# Designing a minibinder against a DUF5615 protein

How does a helix hold on to a surface where positive charges lie beside greasy side chains? Burying nonpolar groups can favor binding, but stripping water from a charge is costly unless it finds a partner. This is the problem posed by our target, a DUF5615 domain-containing protein from Pyrodictiaceae, whose site mixes arginines with aromatic and aliphatic residues.

Target sequence: MARCLWLDGSLLKACRVLRARLEPLGVRVVCRSGLPDRAIDYMASRAGCAVATTDQRIVRATMQACWAKIPQGYAERKSARDLATHILKQLRRQCSWGR

Starting minibinder, 81 residues: NNEDEIADLRFMIRLFIPLLQEDLSKSSKKNSKEVKKLMKQVNKLSKEMKKNGDKMSLAELEKILQALIKIHSEFQKIEAQ

Predicted starting complex, target first:
Amino acid sequence: MARCLWLDGSLLKACRVLRARLEPLGVRVVCRSGLPDRAIDYMASRAGCAVATTDQRIVRATMQACWAKIPQGYAERKSARDLATHILKQLRRQCSWGR
Amino acid sequence: NNEDEIADLRFMIRLFIPLLQEDLSKSSKKNSKEVKKLMKQVNKLSKEMKKNGDKMSLAELEKILQALIKIHSEFQKIEAQ
């Protein structure tokens, strides 16, 4: 089963770094804004993707894919490299990603 | 970046189509006029992707994705009834 990561909205500056780190490991990174949350959730849950977002309104109990929350201020303040590292940390913590 | 965006759109569309086909075919309402219409729409988009998906522009792929998002939304409303 393919593993993947979906980056939503304001996390796109980390896209190239995450692709460089993850795609050699067989992990597809999708970097796209402007999609309805329900369409992302539908595709991500069936493809075995996790989703990273800055949207604090996401209610995890109602979404089928695992959505990791990233603080908006952190996304704004950090370099692409530091943001990518933080995203991976939150995926491990919030979505048990990588185990 | 235009090539990355096109690749992401193709990936999303090629993922979305079989998921919708599967779910429409398994619906308890699969024989209804509404679900049959959605299945015909998804199948038409599937044929377009098979013929021309590797040659489509960003704008063309965007149109297909938006159509699939609309079909998914309509299906969710039918399933909630």

Every structure and every effect on binding here is computed, and none has been measured.

The binder meets the target with helices 1 and 3. Each variant makes one binder substitution in the best design so far, which at first is the starting design.

## 1. M12W

Q: I need a binder at least as good as the best design so far. Does M12W clear that bar?

A: No, it is predicted to fall far short. M12, in helix 1, nestles among the target's W6, V30, R32 and M43. With tryptophan there, the complex cannot be modelled reliably. The rigid double ring may be too bulky for this space.

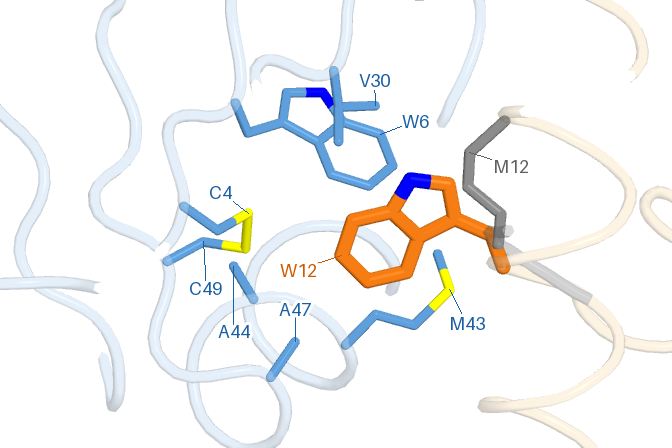
M12W near target W6, V30 and M43, with the old side chain gray, the new one orange and target residues blue. Here and below, any dashes link polar atoms that lie close in one sampled model; a bond that most other predictions lack is treated as absent in the text.

## 2. M12L

Q: How would binding shift if the binder took on M12L?

A: It is predicted to weaken sharply. Leucine keeps target W6, V30 and R32 but loses M43, and a new contact between binder L65 and target L35 does not compensate. Since leucine is also nonpolar, the problem may be shape.

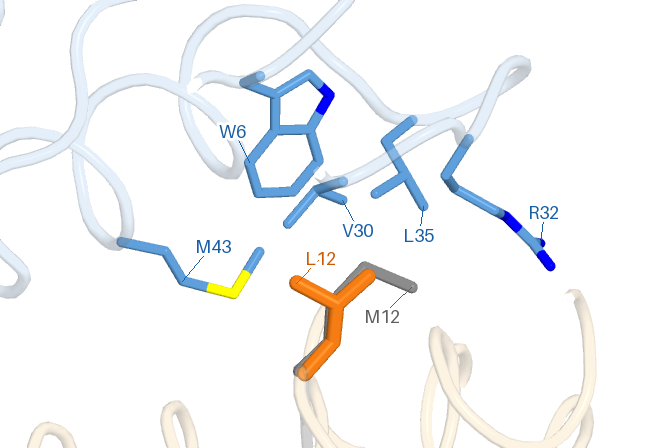
M12L with target W6, V30, R32 and M43.

## 3. L19E

Q: Should L19E be considered a gain-of-binding variant?

A: No, a large loss is predicted. L19, in helix 1, lies against target Y42 and R46, and its backbone hydrogen-bonds to Y42. Glutamate leaves no dependable model of the complex. Even with an arginine nearby, burying a carboxylate here may cost too much.

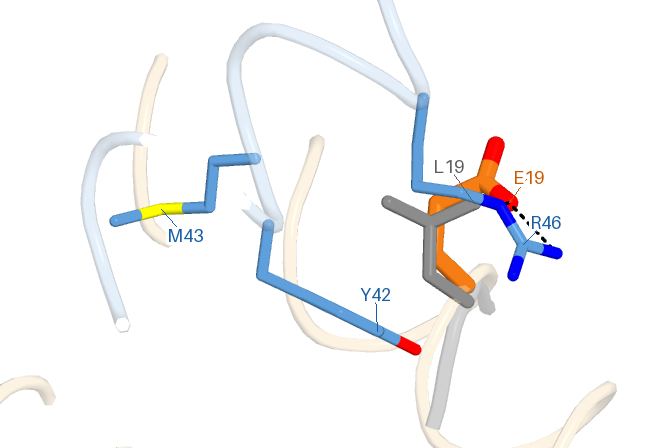
L19E beside target Y42, M43 and R46.

## 4. D8P

Q: Does D8P impair binding to the target?

A: Yes, severely, according to the prediction. D8, in helix 1, forms salt bridges with target R19 and R28, touches V30 and hydrogen-bonds to the backbone of C31. The variant's placement is uncertain. Proline removes the carboxylate and tends to disrupt helices, and either could matter.

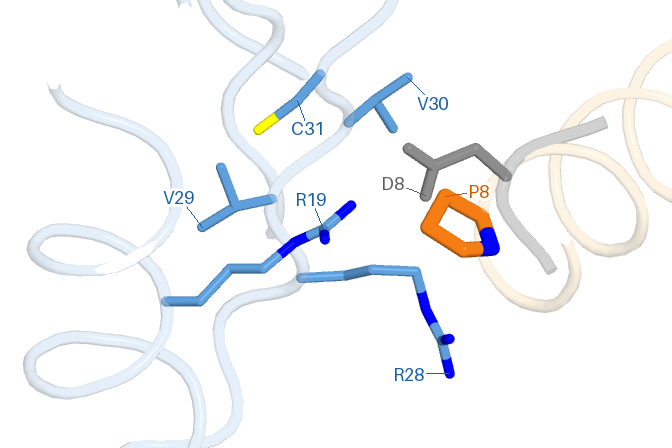
D8P near target R19, R28, V30 and C31.

## 5. E62Q

Q: After E62Q, how well does this binder bind?

A: Less well than before, by prediction. E62, in helix 3, makes a salt bridge with target R32, whereas glutamine only grazes that arginine. The two side chains are similar in shape, which suggests that the charge is what helps.

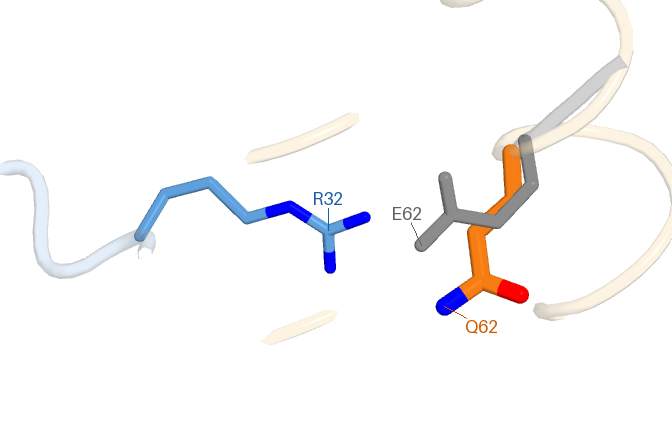
E62Q beside target R32.

## 6. D23N

Q: Does D23N at least match the best design so far?

A: No, its predicted binding is far weaker. D23, in helix 1, rests against target Y42, hydrogen-bonds to it and pairs with R46. Asparagine yields no trustworthy arrangement. An amide can still hydrogen-bond but cannot make a salt bridge, so charge again seems important.

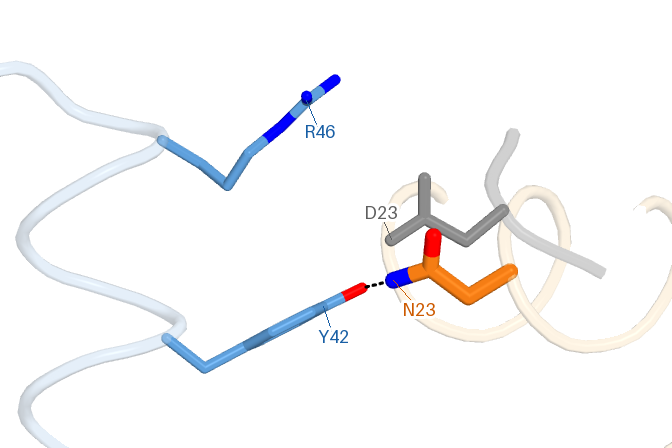
D23N with target Y42 and R46.

## 7. L19M

Q: How would binding respond to L19M?

A: It is expected to weaken greatly. Methionine retains leucine's contacts with target Y42 and R46, including the backbone hydrogen bond, and adds M43. These contacts do not explain the loss, a reminder that touching more residues need not mean fitting better.

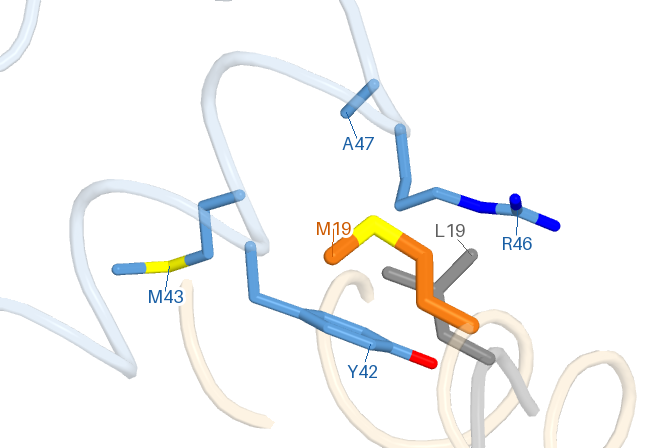
L19M among target Y42, M43 and R46.

## 8. H72E

Q: Does H72E count as a gain-of-binding variant?

A: No, it suffers a heavy predicted loss. H72, in helix 3, leans against target Y42. With glutamate, the binder's position becomes unreliable. Trading a ring for a negative charge probably makes a poor partner for the tyrosine.

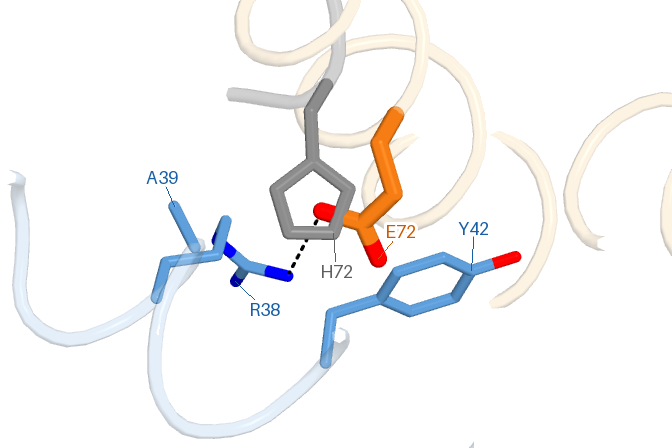
H72E near target R38, A39 and Y42.

## 9. M12Q

Q: Does M12Q impair binding?

A: Yes, predicted binding drops. Glutamine keeps target W6 and V30 but loses R32 and M43. Binder D8 also leaves V30, while binder L65 and I69 gain target L35. A polar amide may suit this pocket poorly, yet it does less harm than leucine, so greasiness cannot be the whole story.

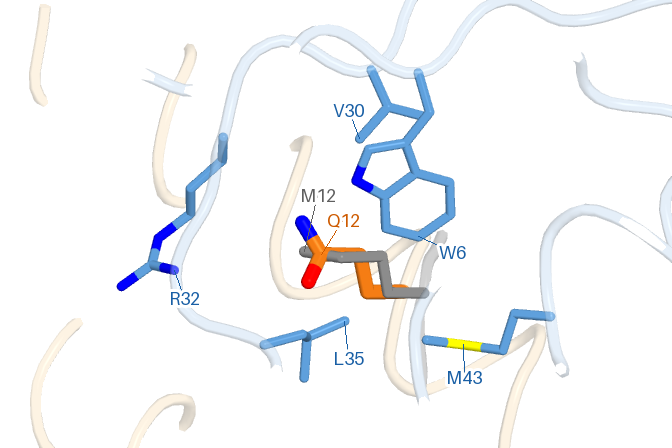
M12Q with target W6, V30, R32 and M43.

## 10. F16Q

Q: After F16Q, how well does the binder hold its target?

A: Much less well, the prediction says. F16, in helix 1, presses against target Y42 and M43, and glutamine gives no convincing complex. A smaller, polar side chain presumably cannot replace the ring's broad nonpolar face.

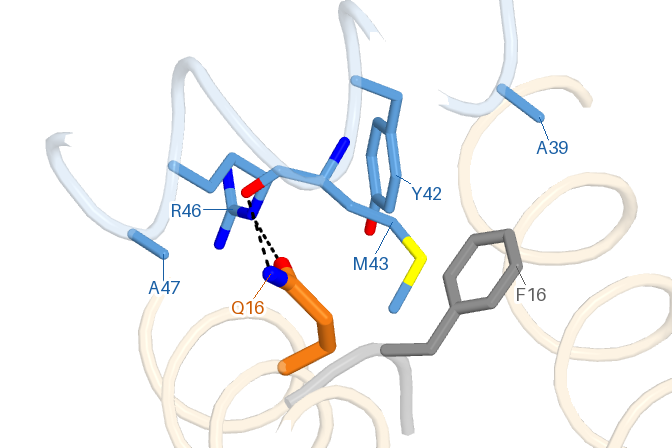
F16Q beside target Y42 and M43.

## 11. D8K

Q: I want to do no worse than the best design so far. Does D8K qualify?

A: No, it is predicted to miss by a wide margin. Lysine puts a positive charge where aspartate paired with target R19 and R28, and no reliable binding arrangement emerges. Repulsion may add to the loss of the salt bridges.

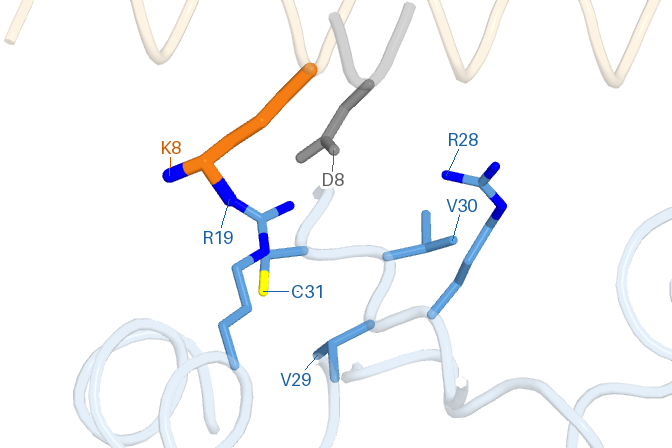
D8K near target R19, R28 and C31.

## 12. D8G

Q: How would binding shift with D8G?

A: It is predicted to fall steeply, again without a dependable model. Glycine has no side chain to reach target R19, R28 or C31, and it can loosen a helix. The simplest reading of the proline, lysine and glycine results is that the carboxylate matters.

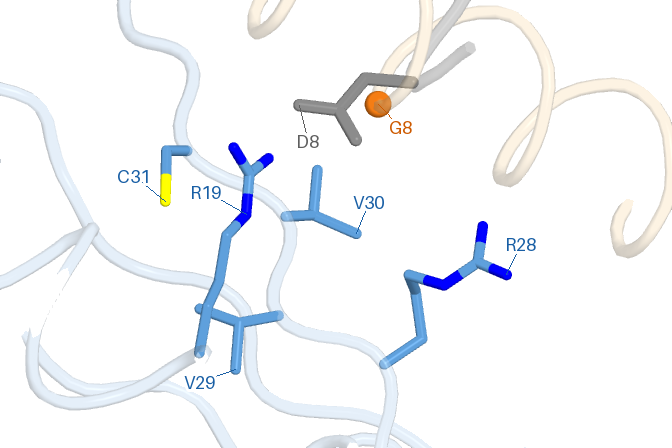
D8G with target R19, R28, V30 and C31.

## 13. F11W

Q: Should F11W be considered a gain-of-binding variant?

A: Yes, it gains predicted binding. F11, in helix 1, lies over target R28 and V30. Tryptophan keeps both and reaches A47. Binder A7 loses its backbone hydrogen bond to R28, and binder D8 loses R28 and V30, but the broader ring's coverage apparently outweighs this. F11W is carried forward in the best design so far.

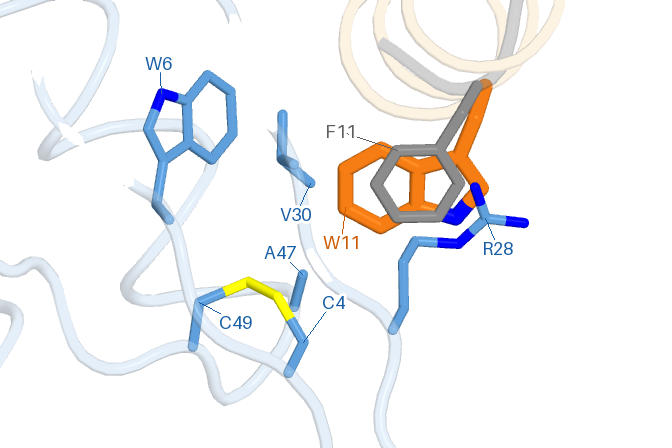
F11W among target R28, V30 and A47.

## 14. I69F

Q: Does I69F impair binding?

A: No, predicted binding stays about the same. I69, in helix 3, touches target P36, and phenylalanine adds L35 and A39. Binder D8 regains target R28, W11 reaches target W6, and M12 trades target M43 for L35. These shifts may roughly cancel. I69F is not kept.

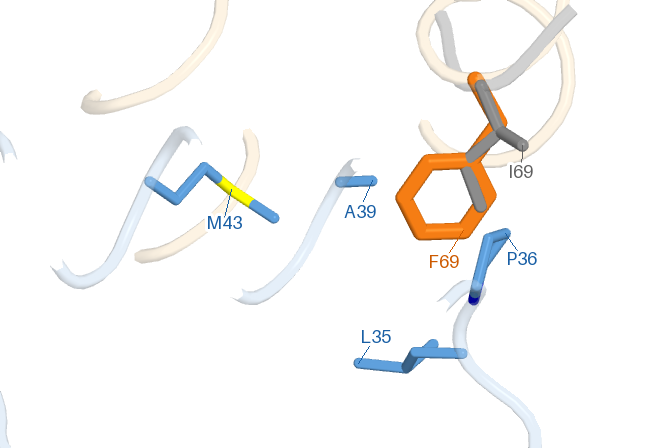
I69F beside target L35, P36 and A39.

## 15. M12I

Q: After M12I, how well does this binder bind?

A: Better than before, by prediction. In the design carrying W11, M12 touches target W6, R32 and M43. Isoleucine holds these and recovers V30. Binder L19 gains target M43, while W11 loses A47. Isoleucine branches closer to the backbone than leucine, which may fit this pocket better, although leucine was tried only alongside F11. M12I joins F11W.

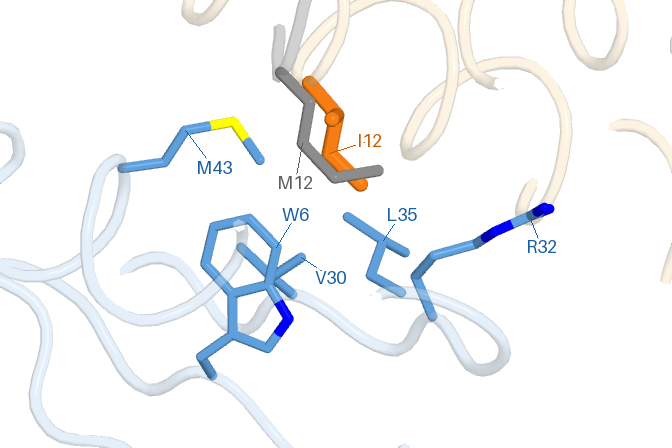
M12I among target W6, V30, R32 and M43.

## 16. D23A

Q: Does D23A meet the bar set by the best design so far?

A: No, it is predicted to fall far below it. Alanine gives up the hydrogen bond to target Y42 and the salt bridge to R46, and merely brushes the tyrosine. Binder L20 loses Y42 too. As with asparagine, the missing carboxylate is the likely cause.

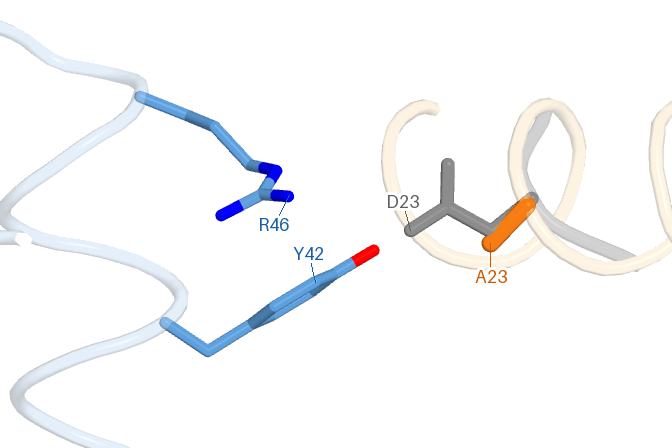
D23A beside target Y42 and R46.

## 17. L15F

Q: How would binding change if the binder took on L15F?

A: A large weakening is predicted. L15, in helix 1, sits against target M43 and A47. Phenylalanine adds R46, but binder D4 loses its salt bridge to target R19, and binder D8 its hydrogen bond to the C31 backbone. The larger ring may nudge the helix away from those partners.

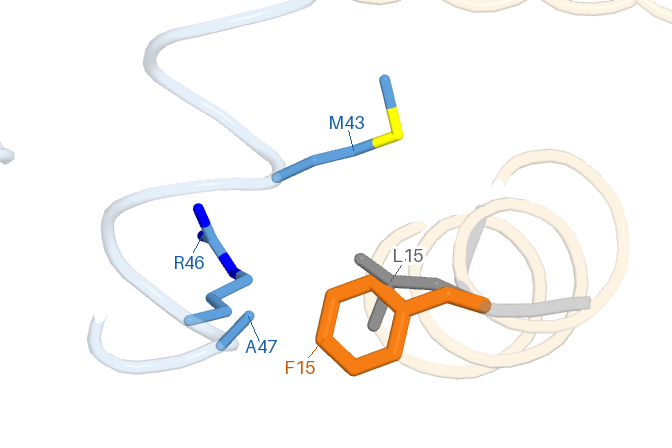
L15F with target M43, R46 and A47.

## 18. H72F

Q: Is H72F a gain-of-binding variant?

A: Yes, a gain is predicted. Where histidine touches only target Y42, phenylalanine also meets R38 and A39. A nonpolar ring plausibly suits the tyrosine, the alanine and the arginine's hydrocarbon stem, which also fits the loss with glutamate. H72F is kept.

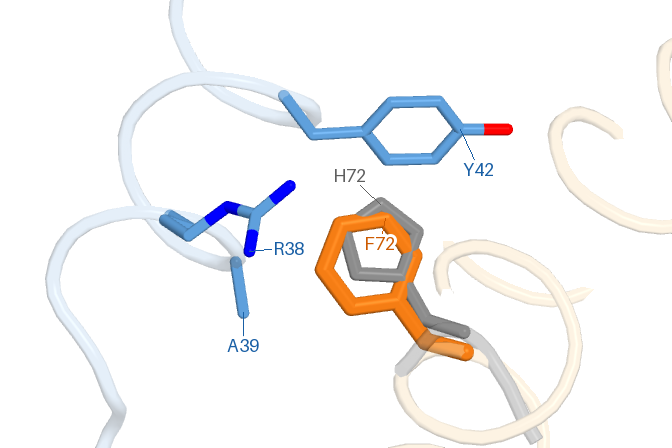
H72F against target R38, A39 and Y42.

## The resulting design

The overall best design combines F11W, M12I and H72F. It is predicted to bind far better than the starting design, and its interface is modelled with confidence.

Final sequence: NNEDEIADLRWIIRLFIPLLQEDLSKSSKKNSKEVKKLMKQVNKLSKEMKKNGDKMSLAELEKILQALIKIFSEFQKIEAQ

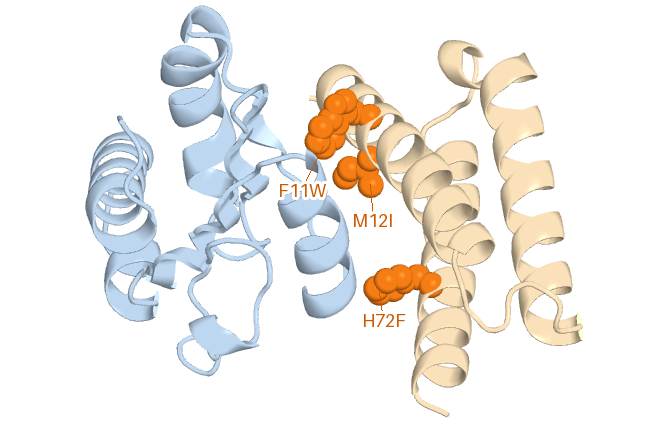
The final complex, with the target pale blue, the binder pale orange and side chains that differ from the start as orange spheres.

## What this target wants from a binder

The predictions favor a closely fitted nonpolar stripe on helix 1. That means a broad aromatic, W11, over target R28 and V30, and I12 among target W6, V30, R32 and M43. Binder L15, F16 and L19 continue the stripe across target Y42, M43, R46 and A47. On helix 3, they favor F72 against target R38, A39 and Y42, while position 69 accepts isoleucine or phenylalanine.

They also favor acids facing particular arginines: binder D8 with target R19 and the C31 backbone, D23 with target R46 and Y42, and E62 with target R32. Binder D4 also pairs with R19, though it was never varied.

The predictions argue against removing the charges at binder positions 8, 23 and 62, and against glutamine at 12 or 16 and glutamate at 19 or 72. Nonpolar replacements need the proper shape too: tryptophan or leucine at 12, phenylalanine at 15 and methionine at 19 all bring large predicted losses.